The target is an anti-sigma factor antagonist from Chloracidobacterium.

Target sequence: MTITERTKDGIAILELQGSILLGNGDTLLREHVSRLLAQGSRGVVFNLAGVPYVDSSGLGEIVRAMTSIKRAGGRLKLASPSRRLVDILNITKLSSILETYDTEEAAVASFQAAS

Starting nanobody (VHH), numbered sequentially along the chain: DVQLQASGGGSVQAGGSLRLSCVASQNIGRFLALGWYRQVPGSQRERVALILGDLPLYAGSVEGRFTISRDNAKNSIYLQMNNLKPEDSAVYYCRALSLGSYWGQGTQVTVSS

Predicted structure:
């Protein structure tokens, strides 16, 4: 898994590429989130368009990131999740704490609409 | 098919402890999520605790009192329940989630004041 950092309209974007599978992306994602929070970022989007599959470790890392960002007073939003990931979030009842959007653009715009 | 066998329920006074166990018929390392849910009559099953990879996640009402764990060698997941309260009384269900969702048989926990 690879991660590209971008900024759009004051929102930090982590573009994830590849499958979030056992043990290979967890440290990398944590390091990126830690750095964004240390820099003062509070609006964060994970762009999941390049992520076809997520295992238990990957899902745990997404929830860990959401918890860390929320504790710092921010919000994490997910963009372009696979249909399978959306189904998993619904079945586990994690959809109530993880906001998803069809596109990165919609996710970024949602921070502005919240006033 | 995955079969889950839950056990360890019972009656206990408030402030007491119980340990729930759930044994799977297959390797639990393959599941996306493992956890415990509970249900009181007339309500939907509510999430109590999940393991997502190495991350435990707890409902706010049990955080600090309950601990979820797993033992891959025994194909088992556990829920250690400490400082039990009457509102913790429910039927507890273990769950394993992959492409399908598998539930154990319920085990009753009754906490008397």
């Amino acid at each position: 898994m690879t991660i590209t950092e971008r900024t759009k309209d004051g929102i930090a974007i982590l573009e994830l590429q590849g499958s979030i599978l056992l043990g290979n992306g967890d440290t990398l994602l944590r390091e990126h989130v830690s750095r964004l929070l240390a820099q003062g970022s509070r609006g964060v989007v994970f762009n999941l368009a390049g992520v076809p599959y997520v295992d238990s470790s990957g899902l745990g890392e997404i929830v860990r990131a959401m918890t860390s960002i929320k504790r710092a007073g921010g919000r994490l939003k997910l963009a372009s999740p696979s249909r399978r990931l959306v189904d998993i979030l619904n079945i586990t009842k994690l959809s109530s704490i993880l906001e998803t959007y069809d596109t990165e653009e919609a996710a970024v715009a949602s921070f502005q609409a919240a006033s | 098919d995955v079969q889950l066998q839950a056990s360890g329920g019972g009656s206990v006074q408030a402030g007491g402890s119980l340990r729930l166990s759930c044994v799977a018929s297959q390797n639990i390392g393959r599941f996306l999520a493992l956890g415990w849910y509970r249900q009181v009559p007339g309500s939907q099953r509510e999430r109590v605790a999940l393991i997502l990879g190495d991350l435990p996640l707890y409902a706010g009402s049990v955080e600090g009192r309950f601990t979820i764990s797993r033992d891959n060698a025994k194909n088992s997941i556990y829920l250690q329940m400490n400082n039990l309260k009457p509102e913790d009384s429910a039927v507890y269900y273990c769950r394993a989630l992959s492409l399908g969702s598998y539930w154990g048989q319920g085990t009753q926990v009754t906490v008397s004041s």

All structures here are computed models, so every effect on binding is a prediction, not a measurement.

## Candidate 1

L50K puts a positive charge in the binder's CDR2. The starting design has no reliable pose, so Leu50 has no assignable contacts. Predicted binding is reduced. The pose remains uncertain, leaving no structural explanation, and the starting design stays the parent, the best design so far.

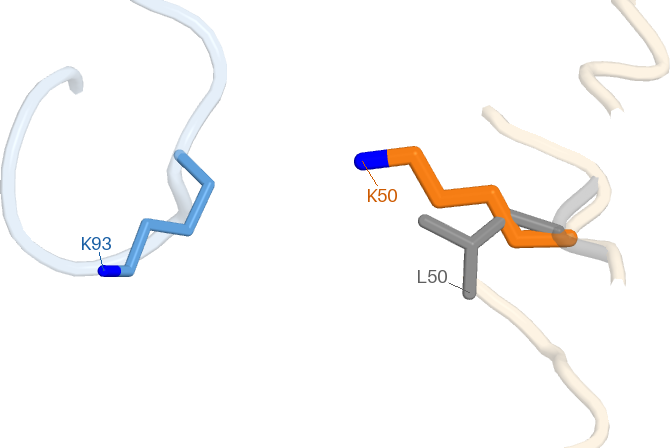
L50K near target Lys93, with the old binder superimposed on the new pose, the old side chain gray, the new one orange and target residues blue. Only one of the repeated predictions is pictured each time, with dashes for its possible hydrogen bonds; the text goes by what most predictions agree on, which may be fewer bonds.

## Candidate 2

L32W+L52E+L55Y replaces three binder leucines, one in CDR1 and two in CDR2, none with known contacts. The candidate is a poorer predicted binder. It too lacks a dependable pose, and the three effects cannot be separated.

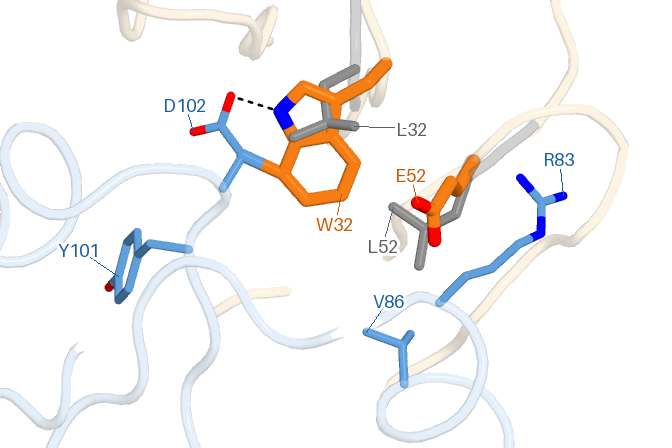
L32W and L52E near target Arg83, Val86, Tyr101 and Asp102, with the old binder superimposed on the new pose.

## Candidate 3

L55Y now comes alone, again replacing a leucine with no known partners. Predicted binding is greatly improved, and this becomes the parent. A credible pose emerges, with binder Tyr55 lying against target Gly60, Val63 and Arg64 and hydrogen bonding to Thr67. Glycine leaves an open patch on a helix, which a flat ring probably covers well. Candidate 2's setback therefore seems to involve L32W, L52E or both.

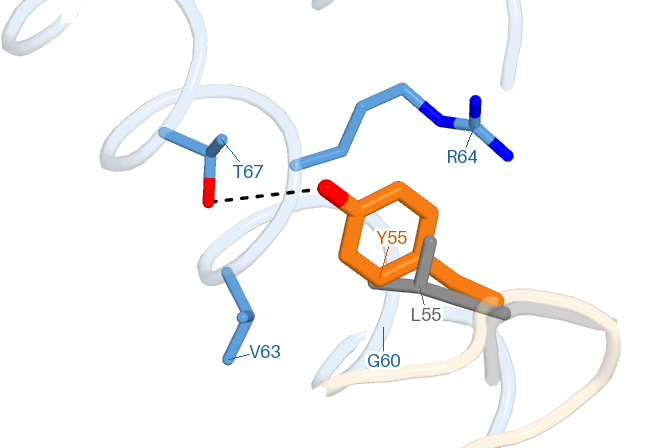
L55Y with target Gly60, Val63, Arg64 and Thr67.

## Candidate 4

A33V enlarges a CDR1 alanine that only grazes target Thr92. The predicted effect is strongly positive, and the mutation joins the parent. Binder Val33 packs against Thr92, although binder Leu97 loosens its contact with target Ile91. The added methyl groups plausibly fill a small gap.

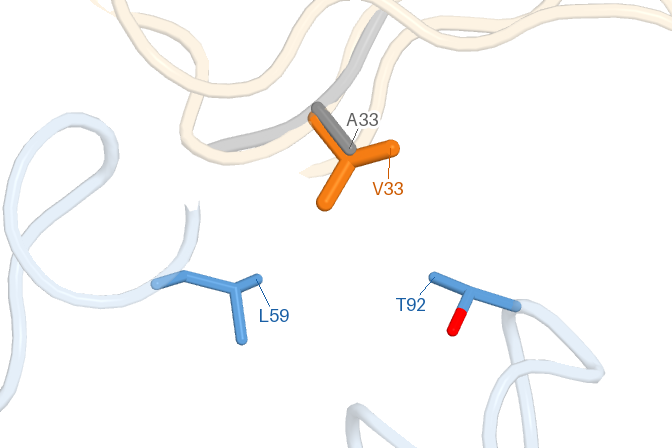
A33V with target Leu59 and Thr92.

## Candidate 5

L57M changes a CDR2 leucine resting on target Val63 and Ile97. Predicted binding is reduced, so leucine stays. Met57 keeps Val63 but trades Ile97 for target Leu94, and binder Leu97 regains target Ile91. Binder Asp54 loses both a salt bridge to target Arg64 and an unfavorable approach to Glu61. Branched leucine may fit this hydrophobic patch better, though the mixed changes obscure the cause.

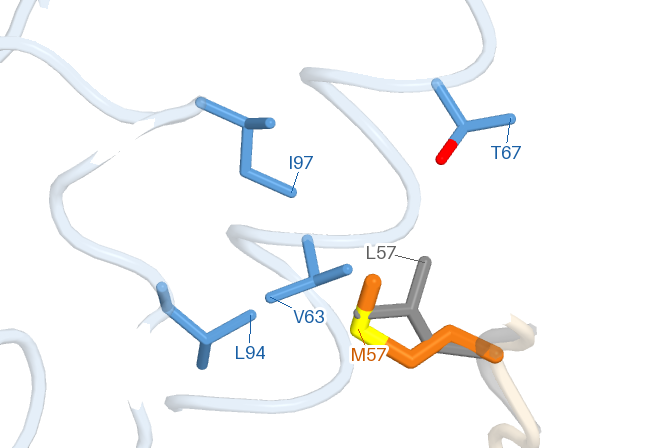
L57M with target Val63, Thr67, Leu94 and Ile97.

## Candidate 6

G53V adds a side chain to a CDR2 glycine whose backbone hydrogen bonds to the backbone of target Ser56. This is a much poorer predicted binder, and it is discarded. The model no longer settles on a pose. A branched side chain may crowd this close approach or strain a loop shape that glycine adopts easily.

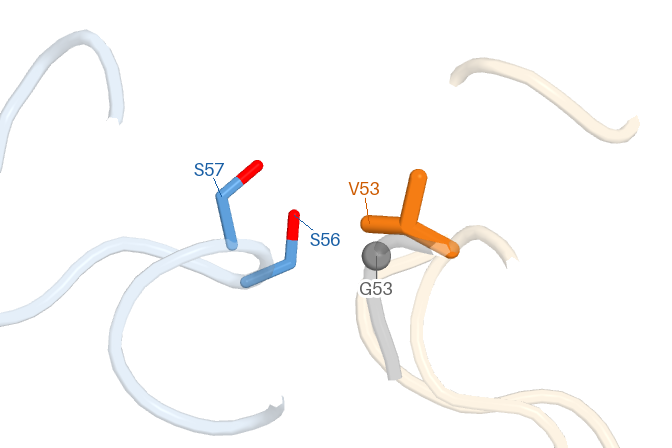
G53V with target Ser56 and Ser57.

## Candidate 7

L99D puts a negative charge in CDR3, where Leu99 brushes target Arg84. Predicted binding is essentially unchanged, and the parent stands. Binder Asp99 does form a salt bridge with Arg84, but an exposed ion pair may gain little over leaving both charges in water.

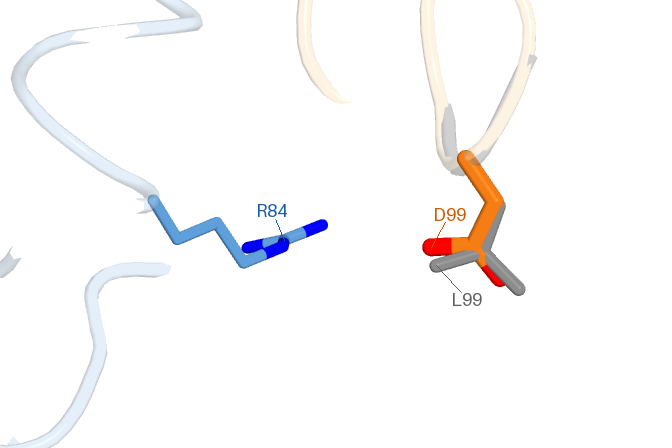
L99D with target Arg84.

## Candidate 8

Y55F removes the hydroxyl from binder Tyr55, which bonds to target Thr67 while the ring covers Gly60, Val63 and Arg64. The predicted effect is about neutral, and tyrosine is retained. Phe55 packs against all four residues, while binder Leu52 slips off target Gly60. The ring therefore appears to matter more than the hydrogen bond.

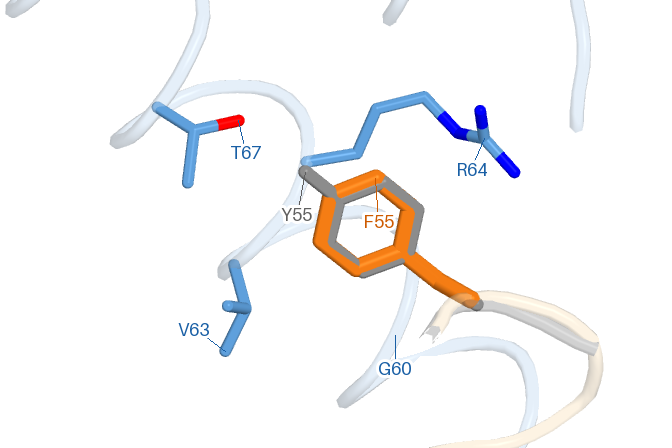
Y55F with target Gly60, Val63, Arg64 and Thr67.

## Candidate 9

F31Q substitutes a polar side chain for a CDR1 phenylalanine in marginal contact with target Ser56. Predicted binding stays about level, so the parent is kept. Binder Gln31 is just as peripheral, suggesting that this position contributes little.

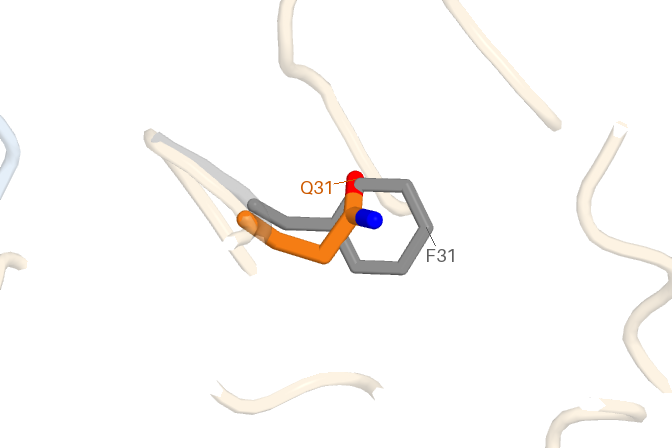
F31Q, with no target residue close enough to draw.

## Candidate 10

L52F+R95K+S101F alters CDR2 and CDR3 together. Binder Leu52 sits on target Leu59, Gly60 and Val63; Arg95 packs against target Ile91 and hydrogen bonds to its backbone; Ser101 has no consistent partner. The candidate is far inferior by the score and is dropped.

Phe52 adds target Leu94 and Phe101 reaches Ile91, but Lys95 loses the hydrogen bond and most of the packing. Binder Arg47 and Gly53 also lose their bonds to the backbones of target Lys93 and Ser56. These losses may outweigh the new packing, though no single mutation can be blamed.

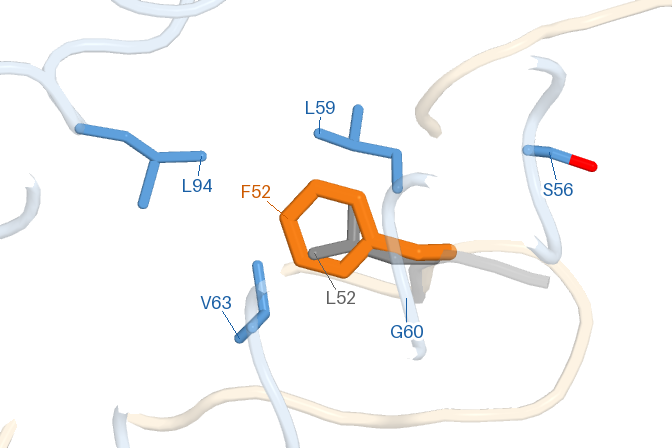
L52F with target Ser56, Leu59, Gly60, Val63 and Leu94.

## Candidate 11

L52M+L97V+S98G again changes binder Leu52, on target Leu59, Gly60 and Val63. In CDR3, Leu97 lightly touches target Ile88, Ile91 and Thr92, and Ser98 skims Arg84. Predicted binding is improved, and all three mutations pass into the parent.

Met52 holds Leu59 and Val63, Val97 packs against Ile91 and Thr92, and Gly98 lies loosely by Arg84 and Ile88. Binder Leu32 leaves target Asp55 and Ser56, and binder Arg47 leaves target Leu94. Smaller side chains may let CDR3 sit closer, but the credit belongs to the set.

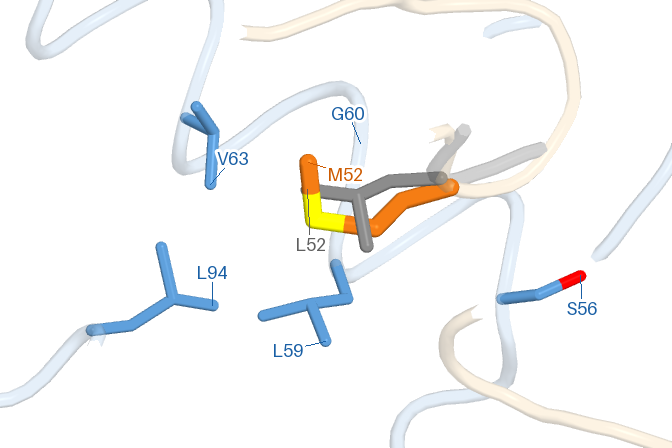
L52M with target Ser56, Leu59, Gly60, Val63 and Leu94.

## Candidate 12

R95D reverses the charge of binder Arg95, which lies on target Ile91 and bonds to its backbone. The predicted effect is strongly negative, so arginine stays. Asp95 makes no lasting contact, and binder Leu57 loses target Ile97. Arginine's reach and hydrogen-donating guanidinium group probably both count, consistent with lysine's weak contact in candidate 10.

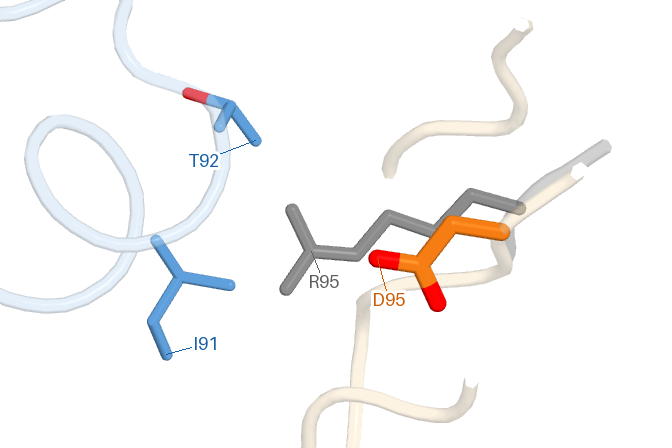
R95D with target Ile91 and Thr92.

## Candidate 13

G98Q places a long polar side chain at binder Gly98, which borders target Arg84 and Ile88. The candidate is inferior by the score and is set aside. Gln98 touches the same residues just as faintly, and binder Leu32 returns to target Asp55. These contacts do not explain the decline.

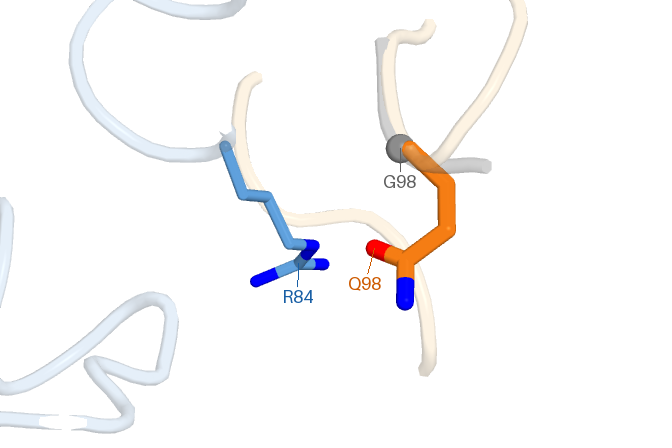
G98Q with target Arg84.

## Candidate 14

G98M puts a hydrophobic side chain at the same binder glycine, beside target Arg84 and Ile88. Predicted binding is reduced, and glycine remains. Met98 gains no firm contact, while binder Leu32 packs against target Asp55 and Ser56. Since polar and hydrophobic replacements both fare worse, the loop may benefit from glycine's small size or flexibility.

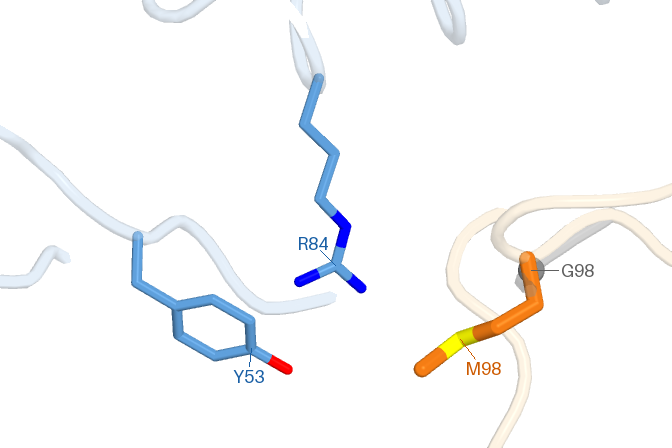
G98M with target Tyr53 and Arg84.

## Candidate 15

V33I+G53T+Y55H changes three interface residues of the binder. Val33 contacts target Thr92, Gly53 bonds to the Ser56 backbone, and Tyr55 spans Gly60, Val63, Arg64 and Thr67. The result is a far poorer predicted binder and is not kept.

Ile33 adds target Leu59, and Thr53 hydrogen bonds to Ser56 and Ser57. His55 keeps Gly60 and bonds to Glu61 and Arg64, but abandons Val63 and Thr67. Binder Leu32 gains contacts with target Asp55 and Ser56, while binder Arg47 loses target Ser96 and Val97 loses target Ile91. The new polar bonds may not repay the lost packing, though individual effects are unresolved.

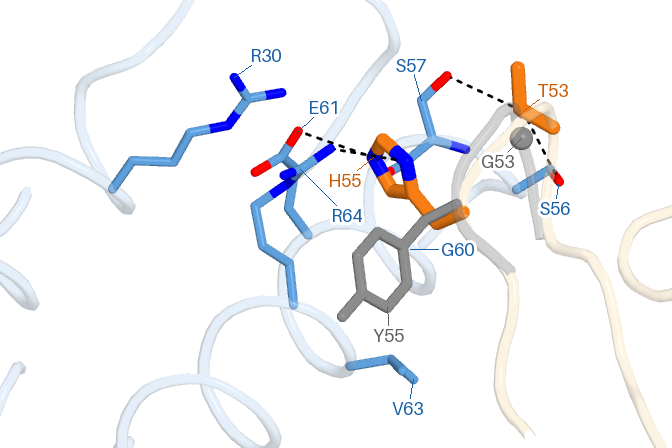
Y55H and G53T with target Arg30, Ser56, Ser57, Gly60, Glu61, Val63 and Arg64.

## Candidate 16

D54S removes a charge from CDR2, where Asp54 has no persistent target contact in this parent. Predicted binding is effectively unchanged, and aspartate stays. Binder Ser54 finds no partner either, so the earlier salt bridge to target Arg64 looks dispensable.

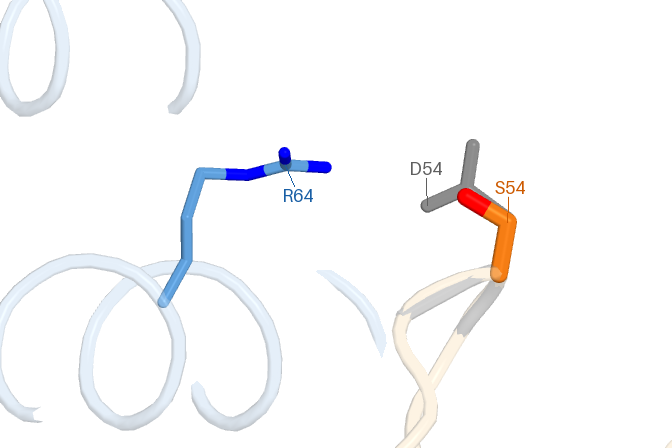
D54S with target Arg64.

## Candidate 17

M52W introduces a bulky ring where binder Met52 meets target Leu59 and Val63. Predicted binding is sharply reduced, and methionine is retained. Trp52 additionally reaches target Gly60, Ile88, Thr92 and Leu94, and binder Leu32 and Arg47 gain some packing. However, Arg47 loses its hydrogen bonds to target Lys93 and Ser96, and binder Leu50 loses target Leu94. The ring probably displaces neighboring contacts, echoing candidate 10 with its Phe52.

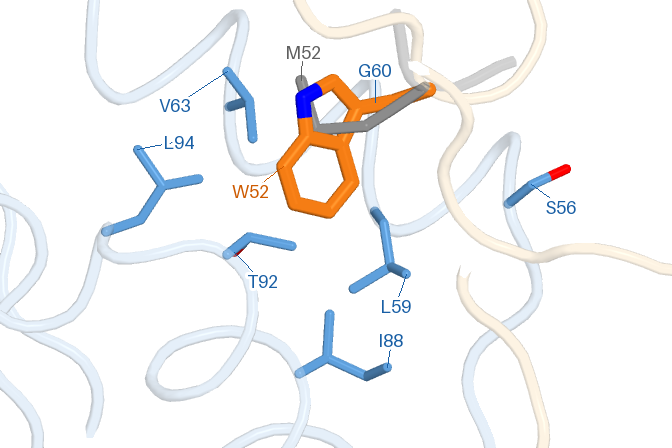
M52W with target Ser56, Leu59, Gly60, Val63, Ile88, Thr92 and Leu94.

## Candidate 18

G53T+D54P+Y55R rewrites a stretch of CDR2. Binder Gly53 bonds to target Ser56, Asp54 has no regular partner, and Tyr55 covers target Gly60, Val63 and Arg64 while bonding to Thr67. The predicted effect is strongly negative, and the parent stands. No trustworthy pose remains. Losing the glycine, stiffening the loop with proline and removing the ring could each contribute.

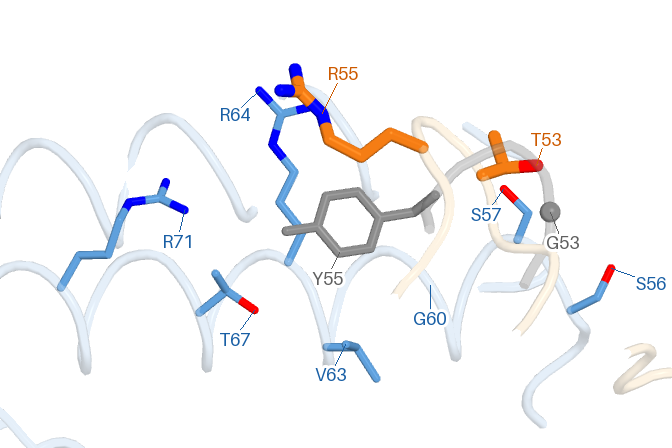
Y55R and G53T with target Ser56, Ser57, Gly60, Val63, Arg64, Thr67 and Arg71.

## What the predictions favor

The best design is candidate 11, carrying A33V+L52M+Y55 from the L55Y mutation, together with L97V+S98G. It is a far better predicted binder than the start and has a confidently modeled interface.

Final sequence: DVQLQASGGGSVQAGGSLRLSCVASQNIGRFLVLGWYRQVPGSQRERVALIMGDYPLYAGSVEGRFTISRDNAKNSIYLQMNNLKPEDSAVYYCRAVGLGSYWGQGTQVTVSS

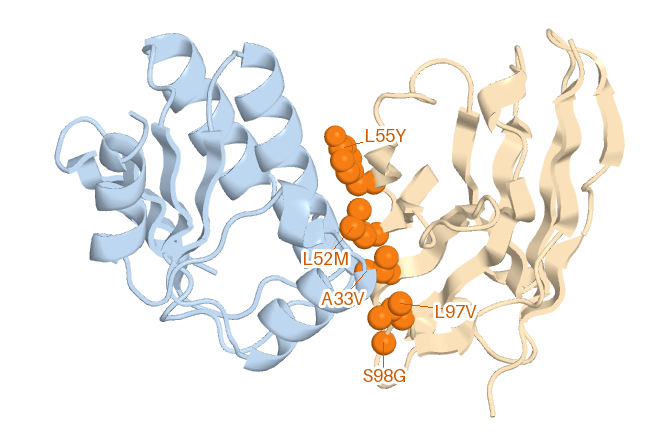
The final complex, with the target pale blue, the binder pale orange and side chains that differ from the start as orange spheres.

The predictions favor hydrophobic coverage of two neighboring target regions. On the helix bearing Leu59, Gly60 and Val63, they favor tyrosine or phenylalanine at binder position 55, methionine or leucine at 52, and leucine at 57. Around target Ile91 and Thr92, they favor compact valine at binder position 33 and, as part of a combined change, at 97. Binder Leu32 and Leu50 extend the packing to target Ile88 and Leu94.

Hydrogen bonds, mostly to the target's backbone, frame this packing: binder Gly53 to Ser56, Arg95 to Ile91, Tyr37 to Thr92, Arg45 and Arg47 to Lys93, and Arg47 also to Ser96. The framework residues Tyr37, Arg45 and Arg47 were never varied, so their importance is inferred from structure alone.

On the binder, the predictions argue against large rings at 52, branched side chains at 53, long ones at 98, and losing arginine at 95. The substitutions tried at 31, 54 and 99 make little difference. Extra contacts tend not to improve predicted binding when they come at the expense of the existing packing and backbone hydrogen bonds.